The target is a cysteine-rich CPCC domain-containing protein from Holdemanella.

Target sequence: MCPVCGKYRFTGCGSFDICKFCGWEDDDLMEDNPDYSGGANDLSLNDFRKEYQKKIQENPNYKWIIEVDKKRK

Starting antibody Fv, with VH and VL each numbered sequentially: VH: EVKLVESGGGLVQPGGSRKLSCAASGFTSSLDREAWVRQAPGKGPEWVAFINYNGKRKYYADTVTGRFTISRENAKNTLYLEMSSLRSEDTAMYYCARIPAEPGLGILLYYWGQGTSVTVSS VL: DVVMTQTPLSLPVSLGDQASISCRSSQSLLDGQRNTNLHWYLQKPGQSPKLLIYKVSNRASGVPDRFSGSGSGTDFTLKISRVEAEDLGVYFCSQRVGASYTFGGGTKLEIK

The two are predicted to dock like this:
């Protein structure tokens, strides 16, 4: 399960899949070291969790994949 | 800095096997990740394999899956590529690459070795 | 799979010229932190590739400021403001998706 939002099931631990809801890339180094930044994700796990909560407070229907599709246009 | 030196290349017959090594020295971390990248003459680089810092997750290009095995010995600071069932299309310069566990870099093939040549010819 | 297409394949220049190299990805390279896994490498004759630019626009250590990178989504550009002899070689763009990496076919920067 995604360690940020809990809404997305990855194919395995450290799969490098990207959560469609919050945009976290499944990097087990960062998940084992929650304050480490610079792996697959720019923000550490703990900082990413904080930013996700801000996005949900601003828009409870926020989904990362929808925002990515807008930018691809 | 980090220095990477590949060895174990050479001429091999089709269907043969080879084991490549990559010795790392300098300021490395046990949290670094590692990869093999190959380059056929006159072509762009082609990623071959990736190994996570703890050796538990390994990923392979479709072109080598089932024939090649990546491994690492952190105590010796050495990366390996075991190659079997070699084909002429595996002929290339083989580079090891290292992904530093440094904030801000991401998962980036930052350091590369000089390469070791593998020629598969009957 | 993602395909990286570089143009031009060969770029003849005079020393001191500006140079511009294009890389196009078959898929958008945006990730969850709005950074891009697009990188540039230079391979000088007889050498291995060396990192030049990472995450679109960041120069690697020791890379002169005459090199700059830009772009987003699928279209990326490497620019050299004044080509010097040490800049000659083959330039590759590269991207990461998960644990895999894809490289462009290269652009050879050479003297006219």
């Amino acid at each position: 399960m995604c360690p940020v939002c809990g809404k997305y099931r990855f194919t395995g631990c450290g799969s490098f899949d990207i959560c469609k809801f919050c945009g976290w890339e499944d990097d087990d180094l960062m998940e084992d070291n929650p304050d480490y930044s610079g792996g697959a994700n720019d923000l550490s796990l703990n900082d990413f969790r904080k930013e996700y909560q801000k996005k949900i407070q601003e828009n409870p229907n926020y989904k990362w994949i929808i925002e990515v599709d807008k930018k691809r246009k | 800095e980090v220095k990477l030196v590949e060895s174990g290349g050479g001429l091999v017959q089709p269907g043969g096997s080879r084991k490549l090594s990559c010795a790392a020295s300098g300021f490395t971390s046990s949290l670094d990740r590692e990869a093999w990248v190959r380059q056929a003459p006159g072509k762009g680089p082609e990623w071959v394999a990736f190994i996570n810092y703890n050796g538990k997750r390994k990923y392979y290009a479709d072109t080598v899956t089932g024939r090649f095995t990546i491994s690492r010995e952190n105590a010796k600071n050495t990366l390996y590529l075991e190659m079997s069932s070699l084909r002429s299309e595996d002929t290339a310069m083989y580079y090891c690459a290292r992904i530093p566990a440094e904030p801000g870099l991401g998962i980036l093939l930052y350091y590369w070795g000089q390469g070791t040549s593998v020629t598969v010819s009957s | 799979d993602v395909v990286m297409t570089q143009t031009p394949l060969s770029l003849p220049v005079s020393l001191g010229d500006q140079a511009s190299i294009s890389c196009r990805s078959s898929q958008s390279l945006l990730d969850g932190q709005r950074n891009t896994n697009l990188h540039w490498y230079l391979q000088k004759p007889g050498q291995s590739p060396k990192l030049l630019i990472y995450k679109v626009s960041n120069r690697a250590s020791g890379v002169p400021d005459r090199f700059s990178g830009s772009g987003s989504g699928t279209d990326f550009t490497l620019k050299i403001s004044r080509v010097e002899a040490e800049d000659l070689g083959v330039y590759f763009c590269s991207q990461r998706v998960g644990a895999s990496y894809t490289f462009g076919g290269g652009t050879k920067l050479e003297i006219k």

Nothing here is measured in a laboratory: every structure and every outcome is a computed prediction.

Problem: Do VH p.Arg57Tyr and VL p.Gly32Phe affect how the starting design, our reference, binds?

Solution: Not appreciably, in the prediction. VH Arg57 hydrogen-bonds to the backbone of target Cys13, whereas tyrosine rests against Cys13, Gly14 and Asp28. VL Phe32 lies against target Trp64, which glycine only grazes. Added packing may offset the lost bond, and the reference stands.

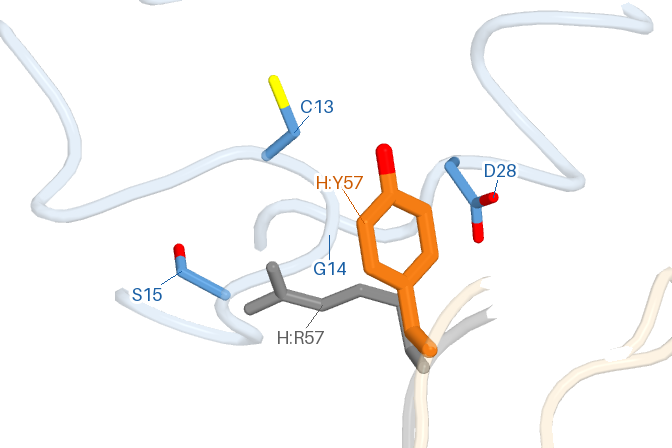
VH p.Arg57Tyr beside target Cys13, Gly14 and Asp28, with the old side chain gray, the new one orange and target residues blue. Only one of the repeated predictions is pictured each time, with dashes for its possible hydrogen bonds; only those that persist from model to model count as bonds in the text.

Problem: In your view, does VL p.Val97Thr make the binder stick better?

Solution: No, predicted binding stays roughly where it is. Neither residue keeps a steady contact with the target, so the new hydroxyl has no evident partner there. We keep valine.

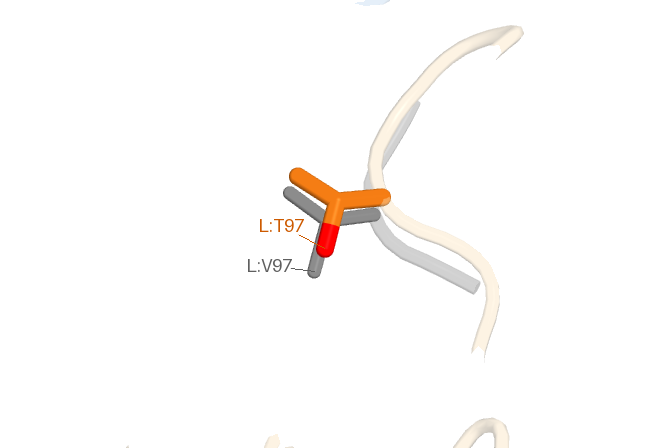
VL p.Val97Thr, with no target residue near enough to draw.

Problem: Could you say whether the binder attaches better after VH p.Leu31Tyr, p.Tyr53Arg, p.Asn54Thr and p.Ile107Met?

Solution: It is predicted to attach less well. VH Arg53 still touches target Leu29 but lacks the tyrosine's hydrogen bond to Asp32. VH Tyr31 adds target Tyr36 to its Leu29 contact, VH Met107 keeps target Phe16 and Ala40 but loses Gly39, and VH position 54 stays unengaged. The pose shifts, and VH Glu102 loses its backbone bond to target Tyr36. We cannot blame any single substitution, and adopt none.

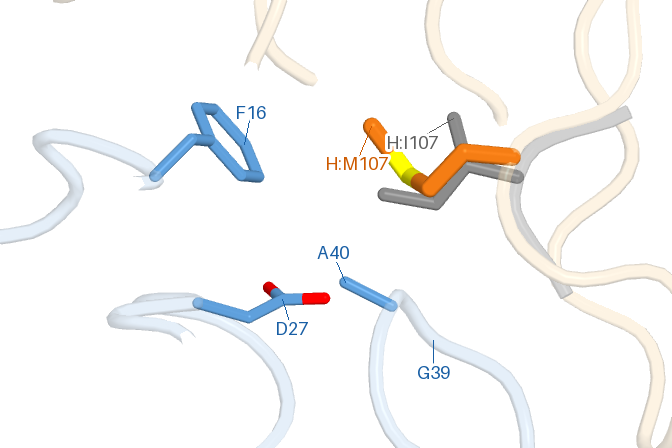
VH p.Ile107Met near target Phe16, Gly39 and Ala40.

Problem: Do VH p.Phe50Trp and p.Arg57Val hurt binding?

Solution: No, modelled binding is essentially unchanged. Either ring at VH position 50 meets target Phe16, while VH Val57 trades the backbone bond for packing against target Cys13 and Asp28. VH Arg33 gains a salt bridge to target Asp28, but VH Tyr59 lets go of target Gly14 and Phe16. Gains and losses seem to cancel, so the reference stays.

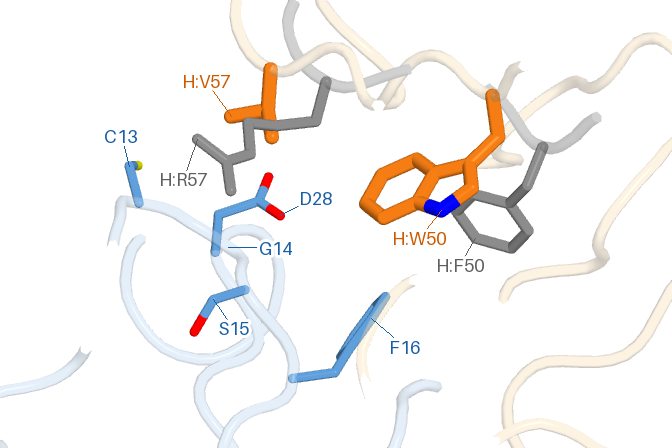
VH p.Arg57Val and p.Phe50Trp near target Cys13, Phe16 and Asp28.

Problem: VH p.Tyr53Asn would impair recognition of the target. True?

Solution: True, according to the prediction. VH Tyr53 lays its ring against target Leu29 and hydrogen-bonds to Asp32. Asparagine, probably too short and polar to do both, merely brushes target Glu25 in a different pose. Tyrosine stays.

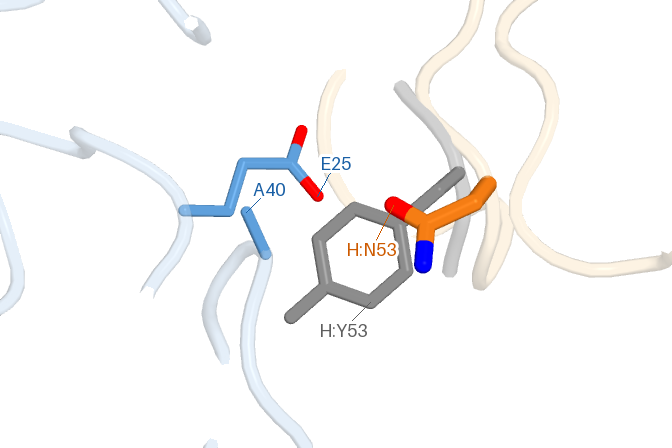
VH p.Tyr53Asn near target Glu25 and Ala40, with the old binder laid onto the new pose.

Problem: Briefly, how does VH p.Tyr59Ile change binding?

Solution: It leaves predicted binding about as is. VH Tyr59 bonds to the backbone of target Gly14 and leans on Phe16, whereas isoleucine makes no lasting contact and the binder docks differently. The contacts do not explain why this costs so little. The reference is unchanged.

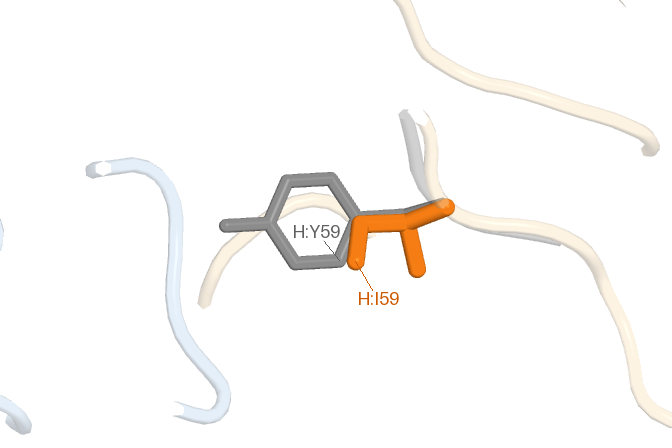
VH p.Tyr59Ile, with the old binder laid onto the new pose and no target residue close enough to draw.

Problem: Tell me, does VH p.Arg33Gln affect binding?

Solution: It seems to: predicted binding improves. VH Arg33 forms a salt bridge with target Asp27 and touches Leu29, while glutamine only skims these and Phe16. VH Asn52 also loses its bond to target Asp28. However, VH Tyr53 now packs against target Asp32, and VH Arg57 against target Cys13 and Gly14. Perhaps the smaller, neutral residue lets its neighbours settle closer. This variant becomes the reference.

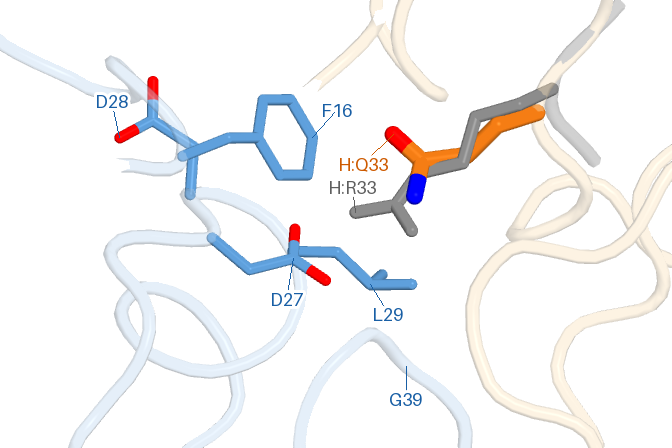
VH p.Arg33Gln near target Phe16, Asp27 and Leu29.

Problem: Do VH p.Tyr59Phe and p.Ile107Met, with VL p.Gly32Leu and p.Ala99Met, make the binder stick better?

Solution: Yes, they improve predicted binding. VL Leu32 replaces glycine's backbone bond to target Trp64 with packing along helical Glu67, Val68 and Lys71. VH Phe59, lacking a hydroxyl, gives up the bond to target Gly14 and rests on Ser15 and Phe16. Both methionines touch target Phe16, as their predecessors do. VL Leu30 gains a backbone bond to target Arg72, while VL Asn35 loses its bond to target Asp42. Greater nonpolar coverage may explain the gain, though the credit belongs to the group, which all enters the reference.

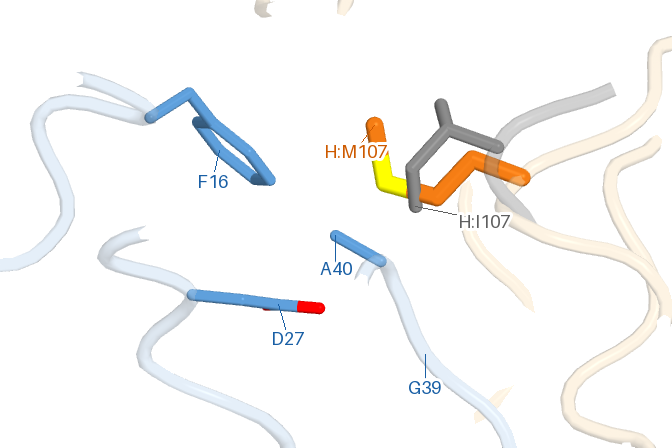
VH p.Ile107Met beside target Phe16, Gly39 and Ala40.

Problem: Would you say the binder attaches better after VL p.Gln33Val and p.Arg96Tyr?

Solution: Yes, it is expected to attach better. VL Val33 keeps glutamine's contacts with target Phe48 and Trp64 and adds Gly23; a nonpolar side chain plausibly suits these rings. VL Arg96 has a salt bridge to target Glu25 and a bond to the Ala40 backbone, whereas tyrosine both hydrogen-bonds to Glu25 and packs against it. VL Asn35 regains target Asp42, and VH Pro103 takes over from VH Ala101 in packing against target Tyr36. The pair joins the reference.

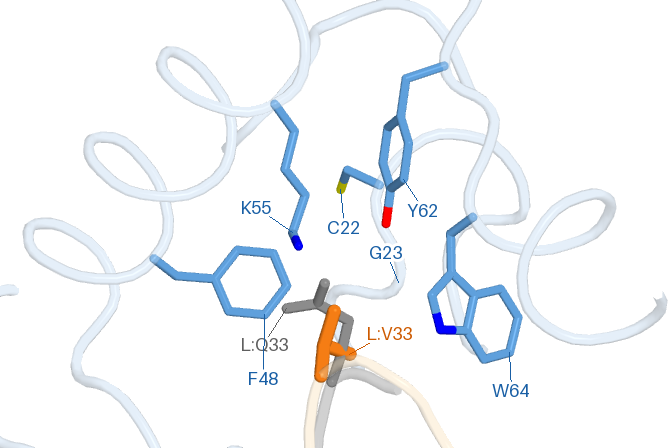
VL p.Gln33Val among target Gly23, Phe48 and Trp64.

Problem: Does VL p.Arg34Lys hurt binding?

Solution: No, computed binding is much the same. Arginine bonds to the backbone of target Gly23. Lysine instead forms a salt bridge with Glu25, bonds to the Ala40 backbone and touches Asp42, but VL Asn35 loses its bond to that target aspartate. The exchange looks even, and arginine stays.

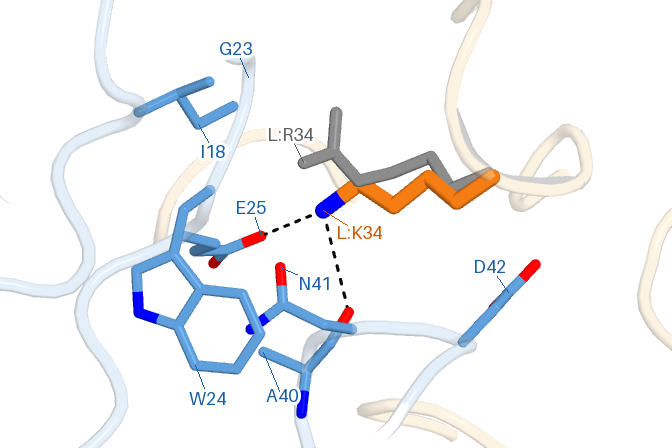
VL p.Arg34Lys near target Gly23, Glu25, Ala40 and Asp42.

Problem: VH p.Phe59His with VL p.Arg34Tyr, p.Asn35Lys and p.Tyr96Lys would impair recognition. True?

Solution: True, predicted recognition is severely impaired. VH His59 bonds to target Gly14 but leaves Phe16. VL Tyr34 turns from target Gly23 to Lys71, VL Lys35 swaps the bonds to target Asp42 for one to the Ala40 backbone, and VL Lys96 meets target Glu25 through a salt bridge alone. VH Pro103 loses target Tyr36, and VL Asp31 loses target Trp64. The new polar contacts apparently cannot repay the lost aromatic packing, so the reference holds.

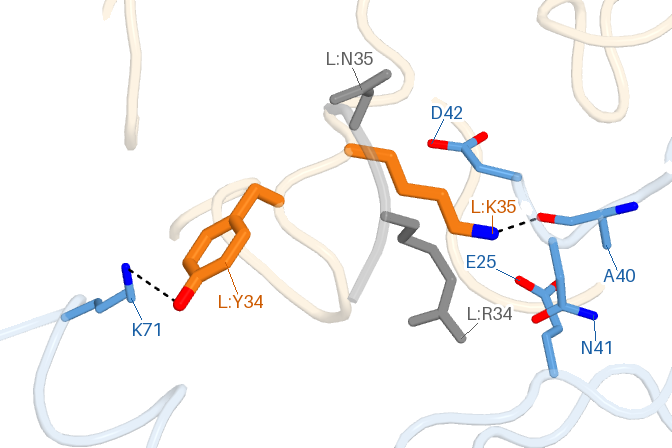
VL p.Arg34Tyr and p.Asn35Lys near target Ala40, Asp42 and Lys71, with the old binder laid onto the new pose.

Problem: What do VH p.Tyr53Leu and VL p.Leu30Asp, p.Asp31Glu and p.Asn35Val do to binding?

Solution: They sharply erode predicted binding. VH Leu53 keeps target Leu29 but cannot bond to Asp32. VL Asp30 abandons target Lys71 and Arg72 despite its opposite charge, suggesting that leucine's nonpolar bulk matters there. VL Glu31 scarcely touches target Trp64, which aspartate bonds to, and VL Val35 holds target Asp42 only through its own backbone. The pose shifts and contacts with target Tyr36 fall away. Nothing is carried forward.

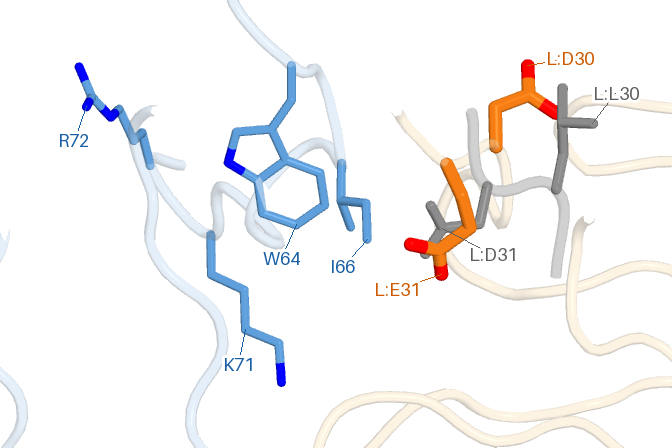
VL p.Leu30Asp and p.Asp31Glu near target Trp64, Lys71 and Arg72.

Problem: Tell me whether VH p.Arg57Ile and VL p.Leu32Phe affect binding.

Solution: They seem to: modelled binding weakens. VH Ile57 touches target Gly14 and Phe16 but forfeits arginine's backbone bond to Cys13 and the salt bridge it now makes with Asp28. VL Phe32 covers the same helical residues as leucine, yet VL Leu30 loses its bond to target Arg72. Earlier variants tolerate both the loss of this arginine and this phenylalanine, so the cost may depend on context. We keep the reference.

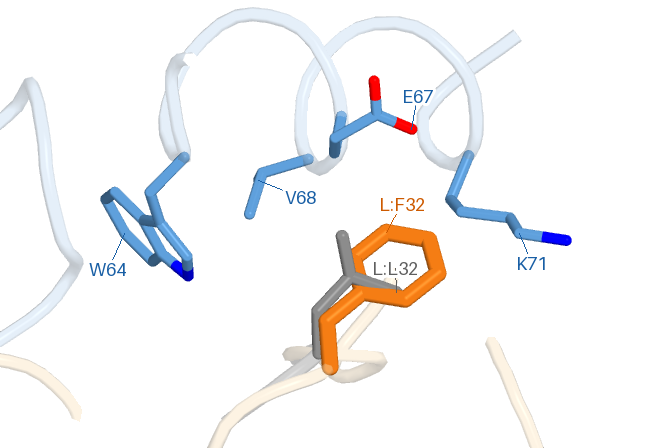
VL p.Leu32Phe against target Glu67, Val68 and Lys71.

Problem: What is your view: do VH p.Phe50Leu, p.Phe59His and p.Gly104Ser, with VL p.Asn35Arg, make the binder stick better?

Solution: No, they make predicted binding much worse. VH Leu50 and His59 still reach target Phe16, and the histidine adds a bond to Gly14. VL Arg35 engages target Glu25, Ala40 and Asn41 but stops hydrogen-bonding to Asp42. VH Ser104 loses glycine's faint touch on target Ser37, and neighbouring VH Pro103 leaves target Tyr36 and Ser37, possibly because the loop needs glycine's flexibility. The cause is not isolated, and the reference remains.

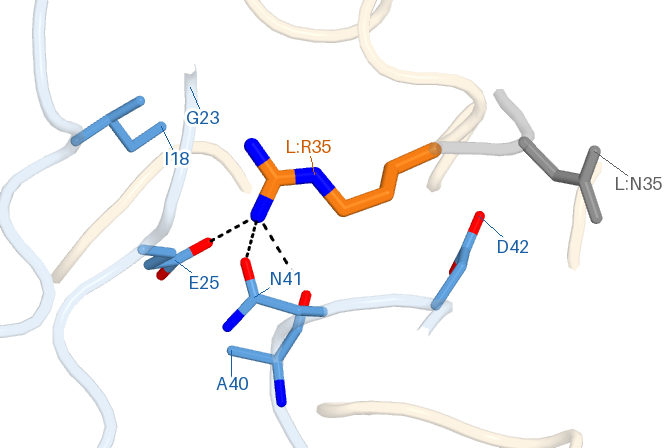
VL p.Asn35Arg among target Glu25, Ala40, Asn41 and Asp42.

Problem: Could you say whether attachment is better after VH p.Phe59Tyr and p.Pro103Lys, with VL p.Val33Gln and p.Met99Val?

Solution: The binder is predicted to attach far less well. VH Tyr59 restores the bond to target Gly14, and VL Val99 still meets target Phe16. But VH Lys103 loses target Tyr36, and VL Gln33 keeps target Phe48 without Gly23 or Trp64. VL Leu30, Asp31 and Leu32 also loosen from target Arg72, Trp64 and Val68, respectively. Losses in both chains probably add up, and the variant is set aside.

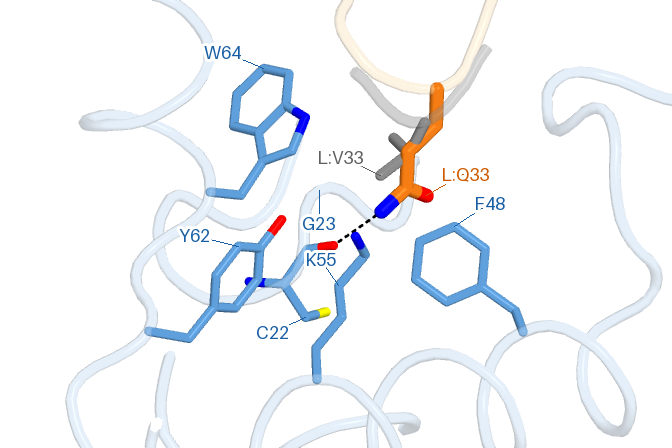
VL p.Val33Gln near target Gly23, Phe48 and Trp64.

The best design is therefore the standing reference, with a confidently modelled interface and far better predicted binding than the start. It carries VH p.Arg33Gln, p.Tyr59Phe and p.Ile107Met, and VL p.Gly32Leu, p.Gln33Val, p.Arg96Tyr and p.Ala99Met.

Final design: VH: EVKLVESGGGLVQPGGSRKLSCAASGFTSSLDQEAWVRQAPGKGPEWVAFINYNGKRKFYADTVTGRFTISRENAKNTLYLEMSSLRSEDTAMYYCARIPAEPGLGMLLYYWGQGTSVTVSS VL: DVVMTQTPLSLPVSLGDQASISCRSSQSLLDLVRNTNLHWYLQKPGQSPKLLIYKVSNRASGVPDRFSGSGSGTDFTLKISRVEAEDLGVYFCSQYVGMSYTFGGGTKLEIK

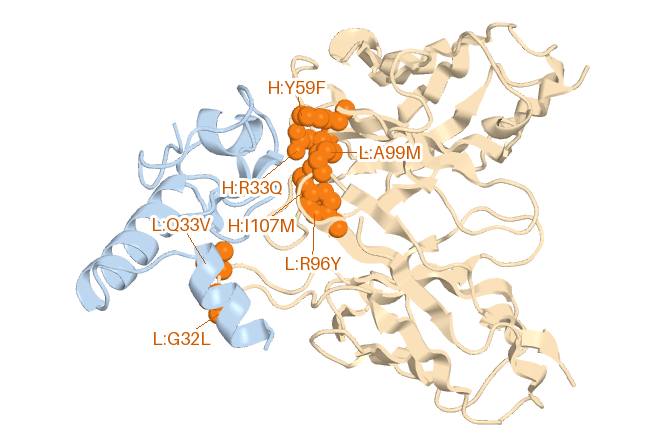
The final complex, target pale blue and binder pale orange, with side chains that differ from the start as orange spheres.

What does this target want? The predictions favor nonpolar side chains around its Phe16, supplied by VH Phe50, Phe59 and Met107 and VL Met99. They also favor aliphatic residues at VL positions 30, 32 and 33, against target Phe48, Trp64 and the helix through Arg72. Tyrosines that both pack and hydrogen-bond suit VH position 53, at target Leu29 and Asp32, and VL position 96, at target Glu25. Neutral glutamine is preferred to arginine at VH position 33, while VH Arg57 is worth retaining beside target Cys13 and Asp28.

The predictions discourage replacing VH Tyr53 or VL Asn35, and disturbing VH Pro103 against target Tyr36, a contact lost in every severe decline, although most of that evidence comes from combined substitutions. Avoid trading snug packing for charge, since a new salt bridge is no guarantee of better predicted binding.